# Side-chain swaps in a nanobody against a DUF1330 protein

Target, a DUF1330 domain-containing protein from unclassified Paracoccaceae: MRGVLMKKAYGIVVYESILDEAKLEAYVELAPKAFDKYGAKFLTRGYPSVLKENARNERTVVVEFPSVEQAEAFYESDEYQLALEALGDGAVRSYKICEAF

Starting nanobody: QVQLVESGGGSVQAGGSLRLSCAASGSTSMIEALGWFRQAPGKEREGVAALNVVSGSTYYANSVKGRFTVSLDNAKNTVYLQMNSLKPEDTALYYCAAVFYFNGPPLSPSTYKYWGQGTQVTVSA

Computed backbone of the complex, before any changes:
């Protein structure tokens, strides 16, 4: 094990439904400022290529952050909260933050 | 915010080839689709080719299928349009375009939000 390098963390966003396309569009135009500020790296973003079991054909995002602390700070940041206000009730989704191994 | 800069245009004889490049900068990790459009004098801007950044799916206007190829170098944030077997009717100003939320027709200009300044392609008979 090298040093005291923090474990990476993943923001995992699974959409259940999109109720207002214009609100989602407004969200995606505001969110980049926050993602850029907190060192985010998108590992996937968009619709699944393959569905199994009970999966819905809805947008799925996996974004990597340098640490769980950065991932949570991103979510709570003024920049991201502004994007979330624009999203409003335009989508139903789950947002989880998980640490890497 | 995304900036797009096209290059590689020029003059070529019919049957020739050109490769256009479009360098993207800014919030490039948020881009879901990239497209190439063209506008000849007196005509409306039309879609030529497009690429879904995540899935790798490509889309082509019928007039260019088999002759043009769109590709992406993610490491360089650069999308290319390889244009082979060029015809005089391919003469136009070619634009690169990008969008963060890709949910519309791939070759429609209204699907895209960010645009480059264009690069001129001239094909002589």
């Amino acid at each position: 094990m090298r040093g005291v390098l923090m474990k990476k963390a993943y923001g995992i966003v699974v959409y259940e439904s999109i109720l207002d396309e214009a609100k989602l569009e407004a969200y995606v135009e505001l969110a980049p400022k926050a993602f850029d500020k907190y060192g985010a790296k998108f590992l996937t973003r968009g619709y699944p290529s393959v569905l199994k079991e009970n999966a819905r054909n809805e947008r799925t995002v996996v974004v990597e952050f340098p640490s769980v602390e950065q991932a949570e700070a991103f979510y709570e940041s003024d920049e991201y909260q502004l994007a979330l206000e624009a999203l409003g009730d335009g989508a139903v989704r789950s947002y989880k933050i998980c640490e890497a191994f | 915010q995304v900036q797009l800069v096209e290059s590689g245009g020029g003059s070529v004889q019919a049957g020739g080839s050109l490769r256009l490049s479009c360098a993207a900068s800014g919030s490039t990790s948020m881009i879901e689709a990239l497209g190439w459009f063209r506008q000849a004098p007196g005509k409306e801007r039309e879609g030529v080719a497009a690429l879904n950044v995540v899935s790798g799916s490509t889309y082509y206007a019928n007039s260019v299928k088999g002759r043009f190829t769109v590709s992406l170098d993610n490491a360089k944030n650069t999308v290319y349009l390889q244009m082979n077997s060029l015809k005089p009717e391919d003469t136009a100003l070619y634009y690169c375009a990008a969008v963060f939320y890709f949910n519309g027709p791939p070759l429609s200009p209204s699907t895209y939000k960010y645009w480059g300044q264009g690069t001129q392609v001239t094909v002589s008979a």

The target's site combines a helical face running from E21 to D36, strand residues I18 and F42 to G46, and loop residues Y47, S49 and R59. Numbering is sequential along each chain rather than by an antibody scheme.

All structures and binding changes here are computed, not measured. Each trial makes its swaps in the binder on the template, meaning the best design so far.

## Trial 1: S29->L + N103->Q

Does S29->L + N103->Q hurt or help binding?

Result: It hurts badly, by prediction. In the template, CDR1's S29 grazes target F42, and CDR3's N103 hydrogen-bonds to target E21. The variant cannot be placed reliably on the target. Either larger side chain might disturb the fit, so neither can be singled out.

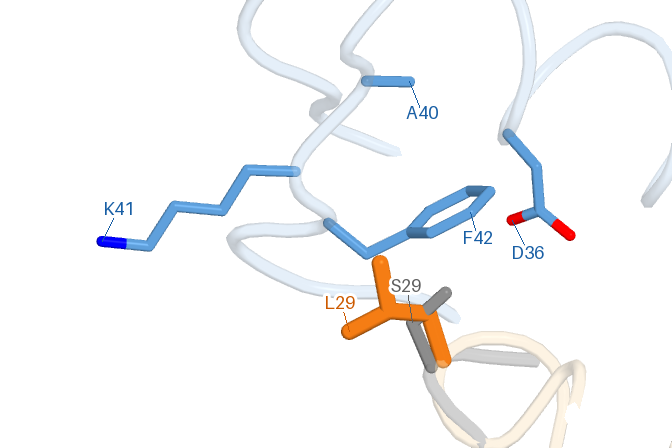
S29->L laid onto the template's pose near target D36 and F42, with the old side chain gray, the new one orange and target residues blue. In every panel, a dashed line is a polar contact in that particular model; the text goes by what most predictions agree on, which may be fewer bonds.

## Trial 2: K113->S

What is the binding outcome of K113->S?

Result: Greatly impaired predicted binding. K113 in CDR3 brushes target E25 and E29. Serine reaches only E29, faintly, and binder Y101 stops packing against E25. The lysine's positive charge probably complements this acidic stretch of helix even with little direct contact.

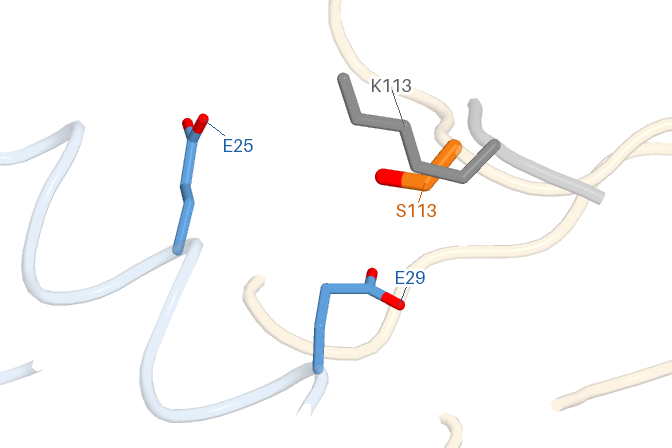
K113->S beside target E25 and E29.

## Trial 3: M30->S + F100->G

How does M30->S + F100->G fare against the template?

Result: It fares far worse in the prediction. M30 in CDR1 rests on target P32, F42 and R45, while F100 in CDR3 covers target V28, E29 and P32. Both make backbone hydrogen bonds with R45. The variant has no dependable pose, plausibly because so much hydrophobic surface disappears at once.

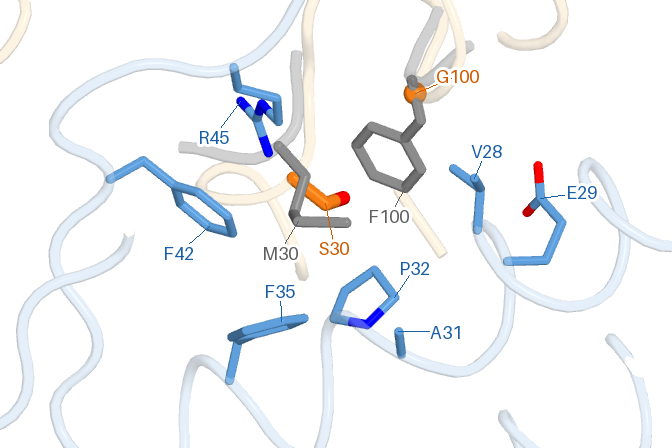
M30->S + F100->G with target V28, E29, P32, F42 and R45.

## Trial 4: M30->S

Is M30->S alone favourable or unfavourable?

Result: Strongly unfavourable, as modelled. Even with binder F100 intact, no convincing complex emerges. Serine is short and polar, and probably cannot replace methionine's flexible, greasy chain between target P32 and F42.

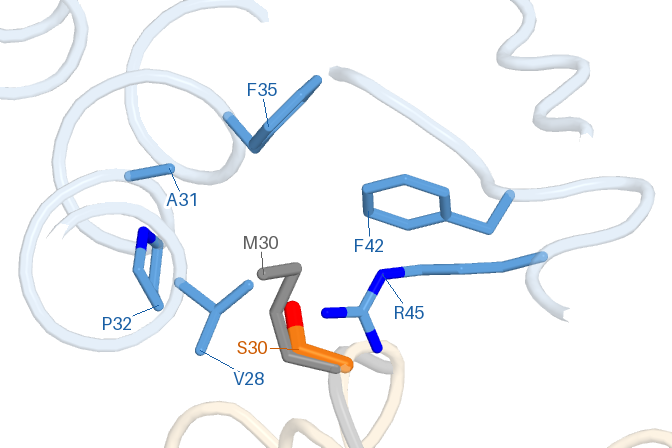
M30->S laid onto the template's pose near target P32, F42 and R45.

## Trial 5: F100->Y + P105->D

Is binding gained or reduced with F100->Y + P105->D?

Result: Predicted binding is gained, and this pair becomes the template. Tyrosine keeps phenylalanine's packing on target V28, E29 and P32 and its backbone hydrogen bond with R45. Binder M30 now also meets target A31. Position 105, also in CDR3, makes no lasting contact as proline or aspartate. This trial cannot divide the credit between the swaps.

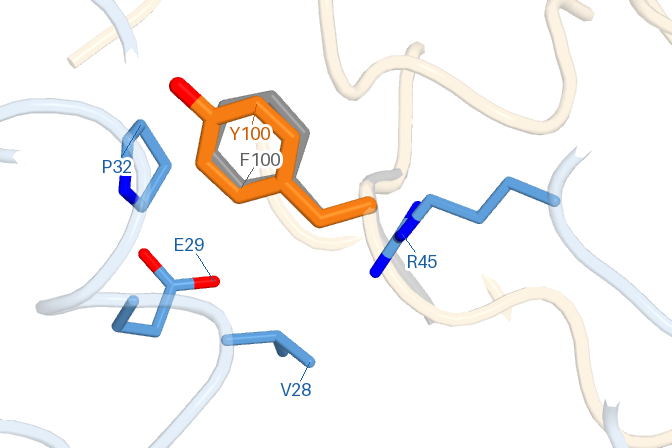
F100->Y against target V28, E29, P32 and R45.

## Trial 6: Y101->W

If I introduce Y101->W, does binding go down?

Result: Yes, it is predicted to drop. Y101 in CDR3 hydrogen-bonds to target E21 and packs against E21, L24, E25, V28 and R59. Tryptophan keeps L24, V28 and R59 and reaches Y15 and I18, but gives up both glutamates. The added hydrophobic contact apparently does not repay the lost polar bond.

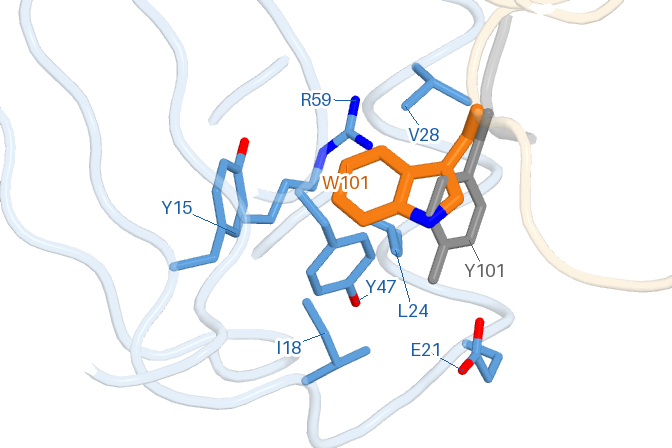
Y101->W among target Y15, I18, E21, L24, V28 and R59.

## Trial 7: V54->Y

Does V54->Y hurt or help?

Result: It helps predicted binding and is carried into the template. Valine in CDR2 only skims target T44 and R45, whereas tyrosine lies along F42, L43, T44 and R45. The broad ring seems to cover strand surface that valine cannot reach, outweighing binder E32's lost packing on R45.

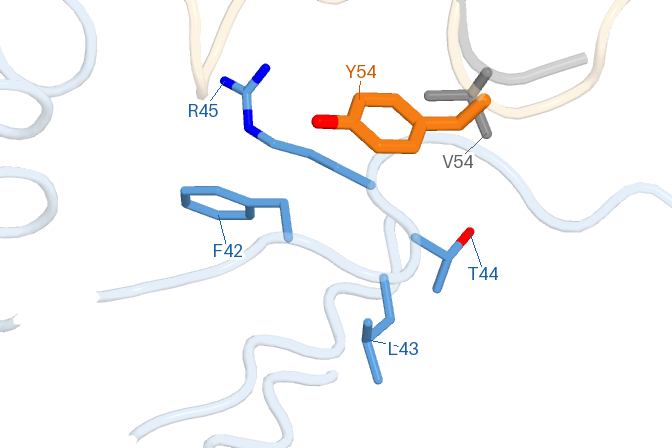
V54->Y along target F42, L43, T44 and R45.

## Trial 8: Y100->L

How does binding change with Y100->L?

Result: Computed binding is severely impaired. Leucine retains target V28 and E29 and the backbone bond with R45, but loses P32. Binder S27 also loses its hydrogen bond to target D36. A branched aliphatic chain seems unable to span this helical face as the tyrosine ring does.

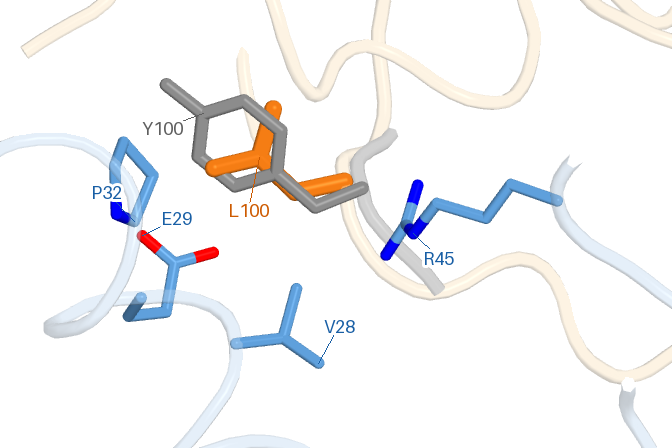
Y100->L beside target V28, E29, P32 and R45.

## Trial 9: M30->S + Y100->L

How does M30->S + Y100->L compare with the template?

Result: It is expected to fare much worse, and the pose shifts. Binder M30 spans target V28, A31, P32, F35, F42 and R45, but serine only touches V28 and hydrogen-bonds to its backbone. Leucine at 100 keeps just target E29, and both backbone bonds with R45 vanish.

Binder S27 and S29 let go of target D36, and S29 also leaves F42. New hydrogen bonds, from binder S27 to target E29 and binder N103 to target Y47, evidently do not compensate.

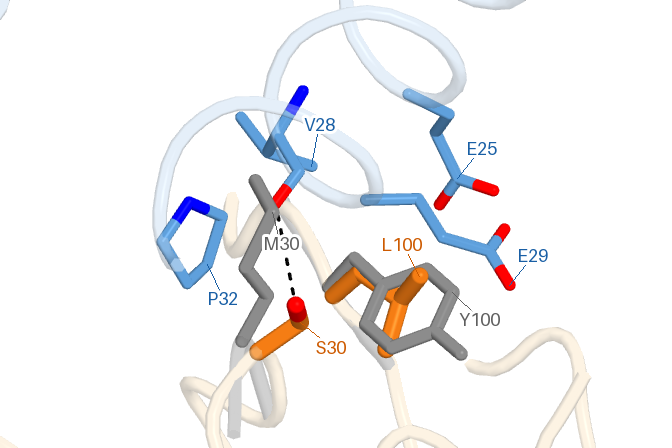
M30->S + Y100->L, with the old binder laid onto the new pose, near target E25, V28, E29 and P32.

## Trial 10: S27->Q

Is S27->Q favourable or unfavourable?

Result: Neither; it looks neutral in the prediction, and the template keeps serine. S27 in CDR1 hydrogen-bonds to target D36, while the longer glutamine leans on target P32 instead. One contact appears to substitute for the other.

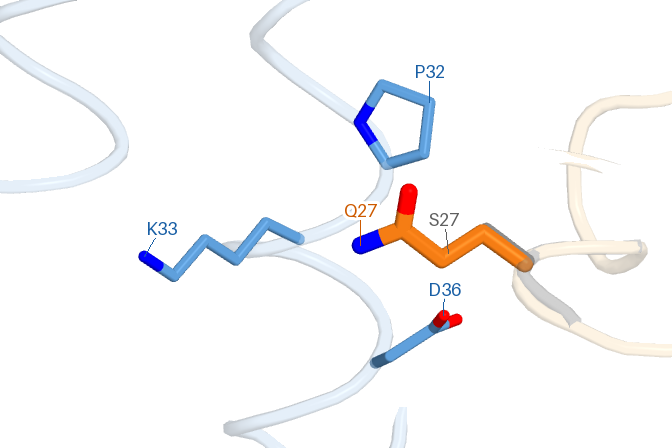
S27->Q near target P32, K33 and D36.

## Trial 11: Y100->F

Is binding gained or reduced with Y100->F?

Result: Sharply reduced, by prediction. Phenylalanine keeps the same packing on target V28, E29 and P32 and the backbone bond with R45, and binder N103 even gains a hydrogen bond to target E21. The contacts do not explain the loss. Since only a hydroxyl is removed, tyrosine probably contributed to the gain in trial 5.

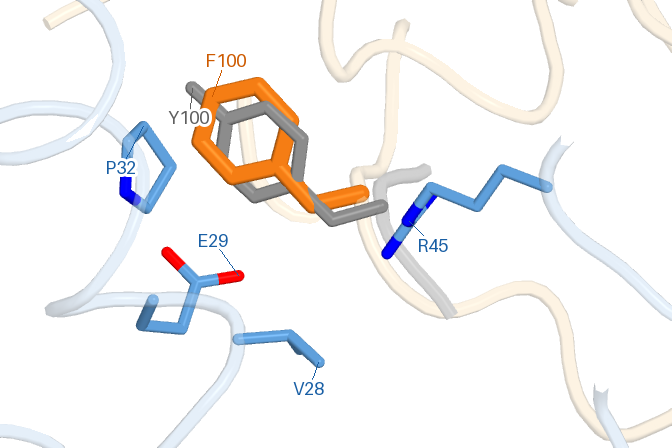
Y100->F against target V28, E29, P32 and R45.

## Trial 12: S29->H

If I introduce S29->H, does binding go down?

Result: Yes, predicted binding drops steeply. In this template, binder S29 hydrogen-bonds to target D36 and nestles against F42. With histidine, the binder's placement becomes uncertain. The ring may be too bulky for this spot, which would also fit the leucine variant in trial 1.

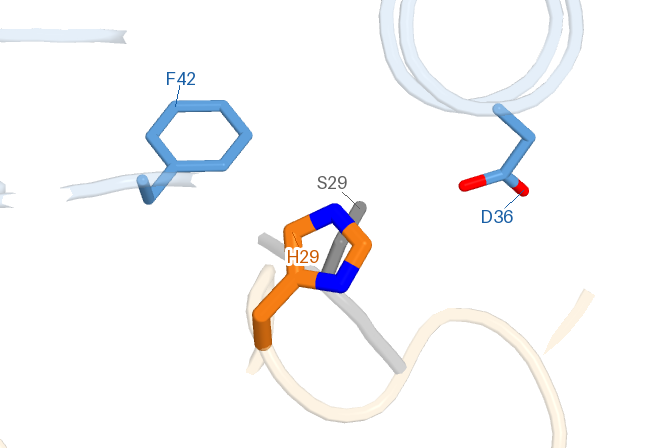
S29->H beside target D36 and F42.

## Trial 13: L34->Y

Does L34->Y hurt or help?

Result: It helps modelled binding, and Y34 joins the template. Neither leucine nor tyrosine at this CDR1 position makes sustained contact with the target, so the interface offers no direct explanation. Tyrosine might support the binding loops from within the nanobody.

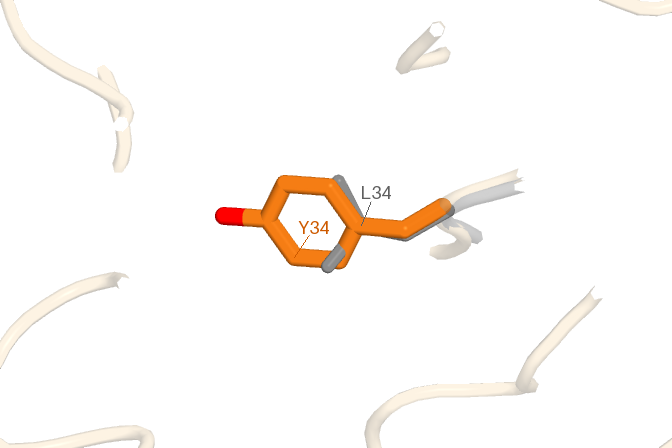
L34->Y, with no target residue close enough to be drawn.

## Trial 14: Y54->R

What is the binding outcome of Y54->R?

Result: Heavily impaired predicted binding. Tyrosine covers the target strand from F42 to R45, while the arginine variant yields no trustworthy pose. Losing the ring and bringing a positive charge near target R45 could both contribute.

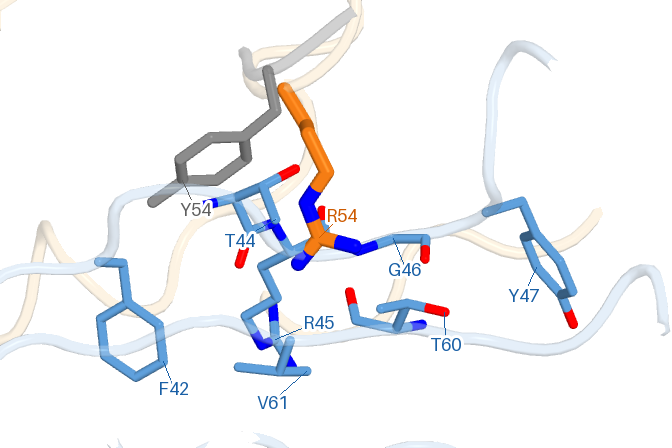
Y54->R laid onto the template's pose near target F42, T44, R45 and Y47.

## Trial 15: Y54->P

How does Y54->P fare against the template?

Result: It fares far worse, as computed. Proline holds on to target R45 but loses F42, L43 and T44. Like valine, it seems too small to cover the strand, and its constrained backbone may also distort CDR2.

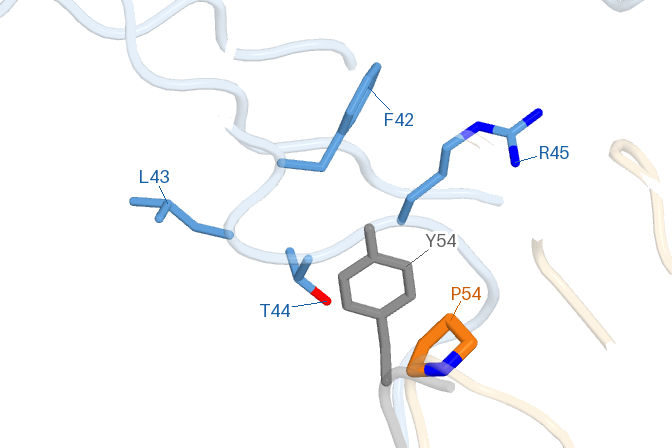
Y54->P beside target F42, L43, T44 and R45.

## Trial 16: M30->S

Is M30->S favourable or unfavourable on the current template?

Result: Unfavourable in the prediction, though less severely than in trial 4. Serine keeps target P32 and the backbone bond with R45, but loses packing on V28, A31, F35, F42 and R45. Binder S29 leaves target F42 and binder Y54 leaves target L43, while binder E32 regains packing on R45. The swaps adopted since trial 4 may cushion the loss of methionine.

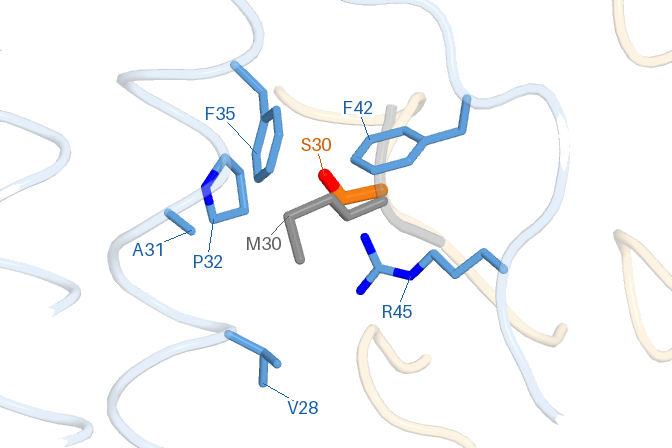
M30->S among target V28, A31, P32, F35, F42 and R45.

## Trial 17: Y100->W

Is binding gained or reduced with Y100->W?

Result: Predicted binding is greatly reduced. Tryptophan keeps target V28 and P32 and the backbone bond with R45, but loses E29. Binder M30 leaves target V28 and A31, and binder S29 loses its bond to D36, although binder Y101 picks up target E25. The larger ring may push neighbouring CDR1 out of place.

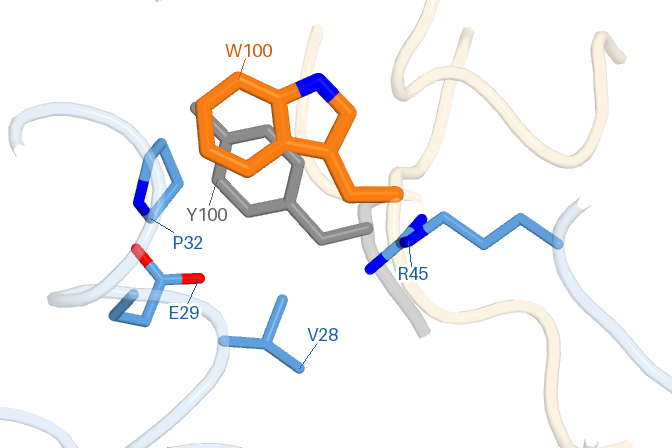
Y100->W beside target V28, E29, P32 and R45.

## The best design

The best design comes from trial 13 and carries L34->Y + V54->Y + F100->Y + P105->D. Its interface is modelled with confidence, and it is predicted to bind far better than the starting nanobody.

Final sequence: QVQLVESGGGSVQAGGSLRLSCAASGSTSMIEAYGWFRQAPGKEREGVAALNVYSGSTYYANSVKGRFTVSLDNAKNTVYLQMNSLKPEDTALYYCAAVYYFNGDPLSPSTYKYWGQGTQVTVSA

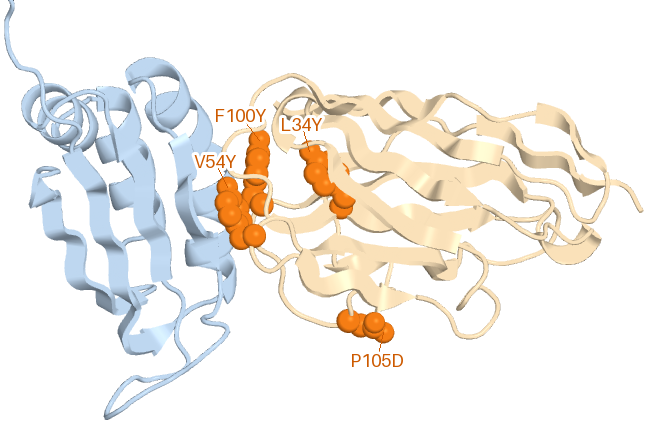
The whole final complex, with the target pale blue, the binder pale orange and side chains that differ from the start as orange spheres.

## What does this target want from a binder?

The predictions favour a hydrophobic centre, with binder M30 between the target's helix and F42, and binder Y100 across target V28, E29 and P32. Both make backbone bonds with target R45. Position 100 is selective, as leucine, phenylalanine and tryptophan all fall well short of tyrosine. Tyrosine is also preferred at 54, covering the target strand, and at 101, bonding to target E21.

Around that centre, the favoured design uses polar partners. A small serine at 29 bonds to target D36, E32 forms salt bridges with target R45 and R59, K113 forms one with target E25, and Y114 hydrogen-bonds to target E29. Position 27 accepts serine or glutamine. Away from the contacts, Y34 is favoured, while D105 is never tested alone.

The predictions argue against serine at 30 or 113, bulk at 29, tryptophan at 101, and arginine or proline at 54.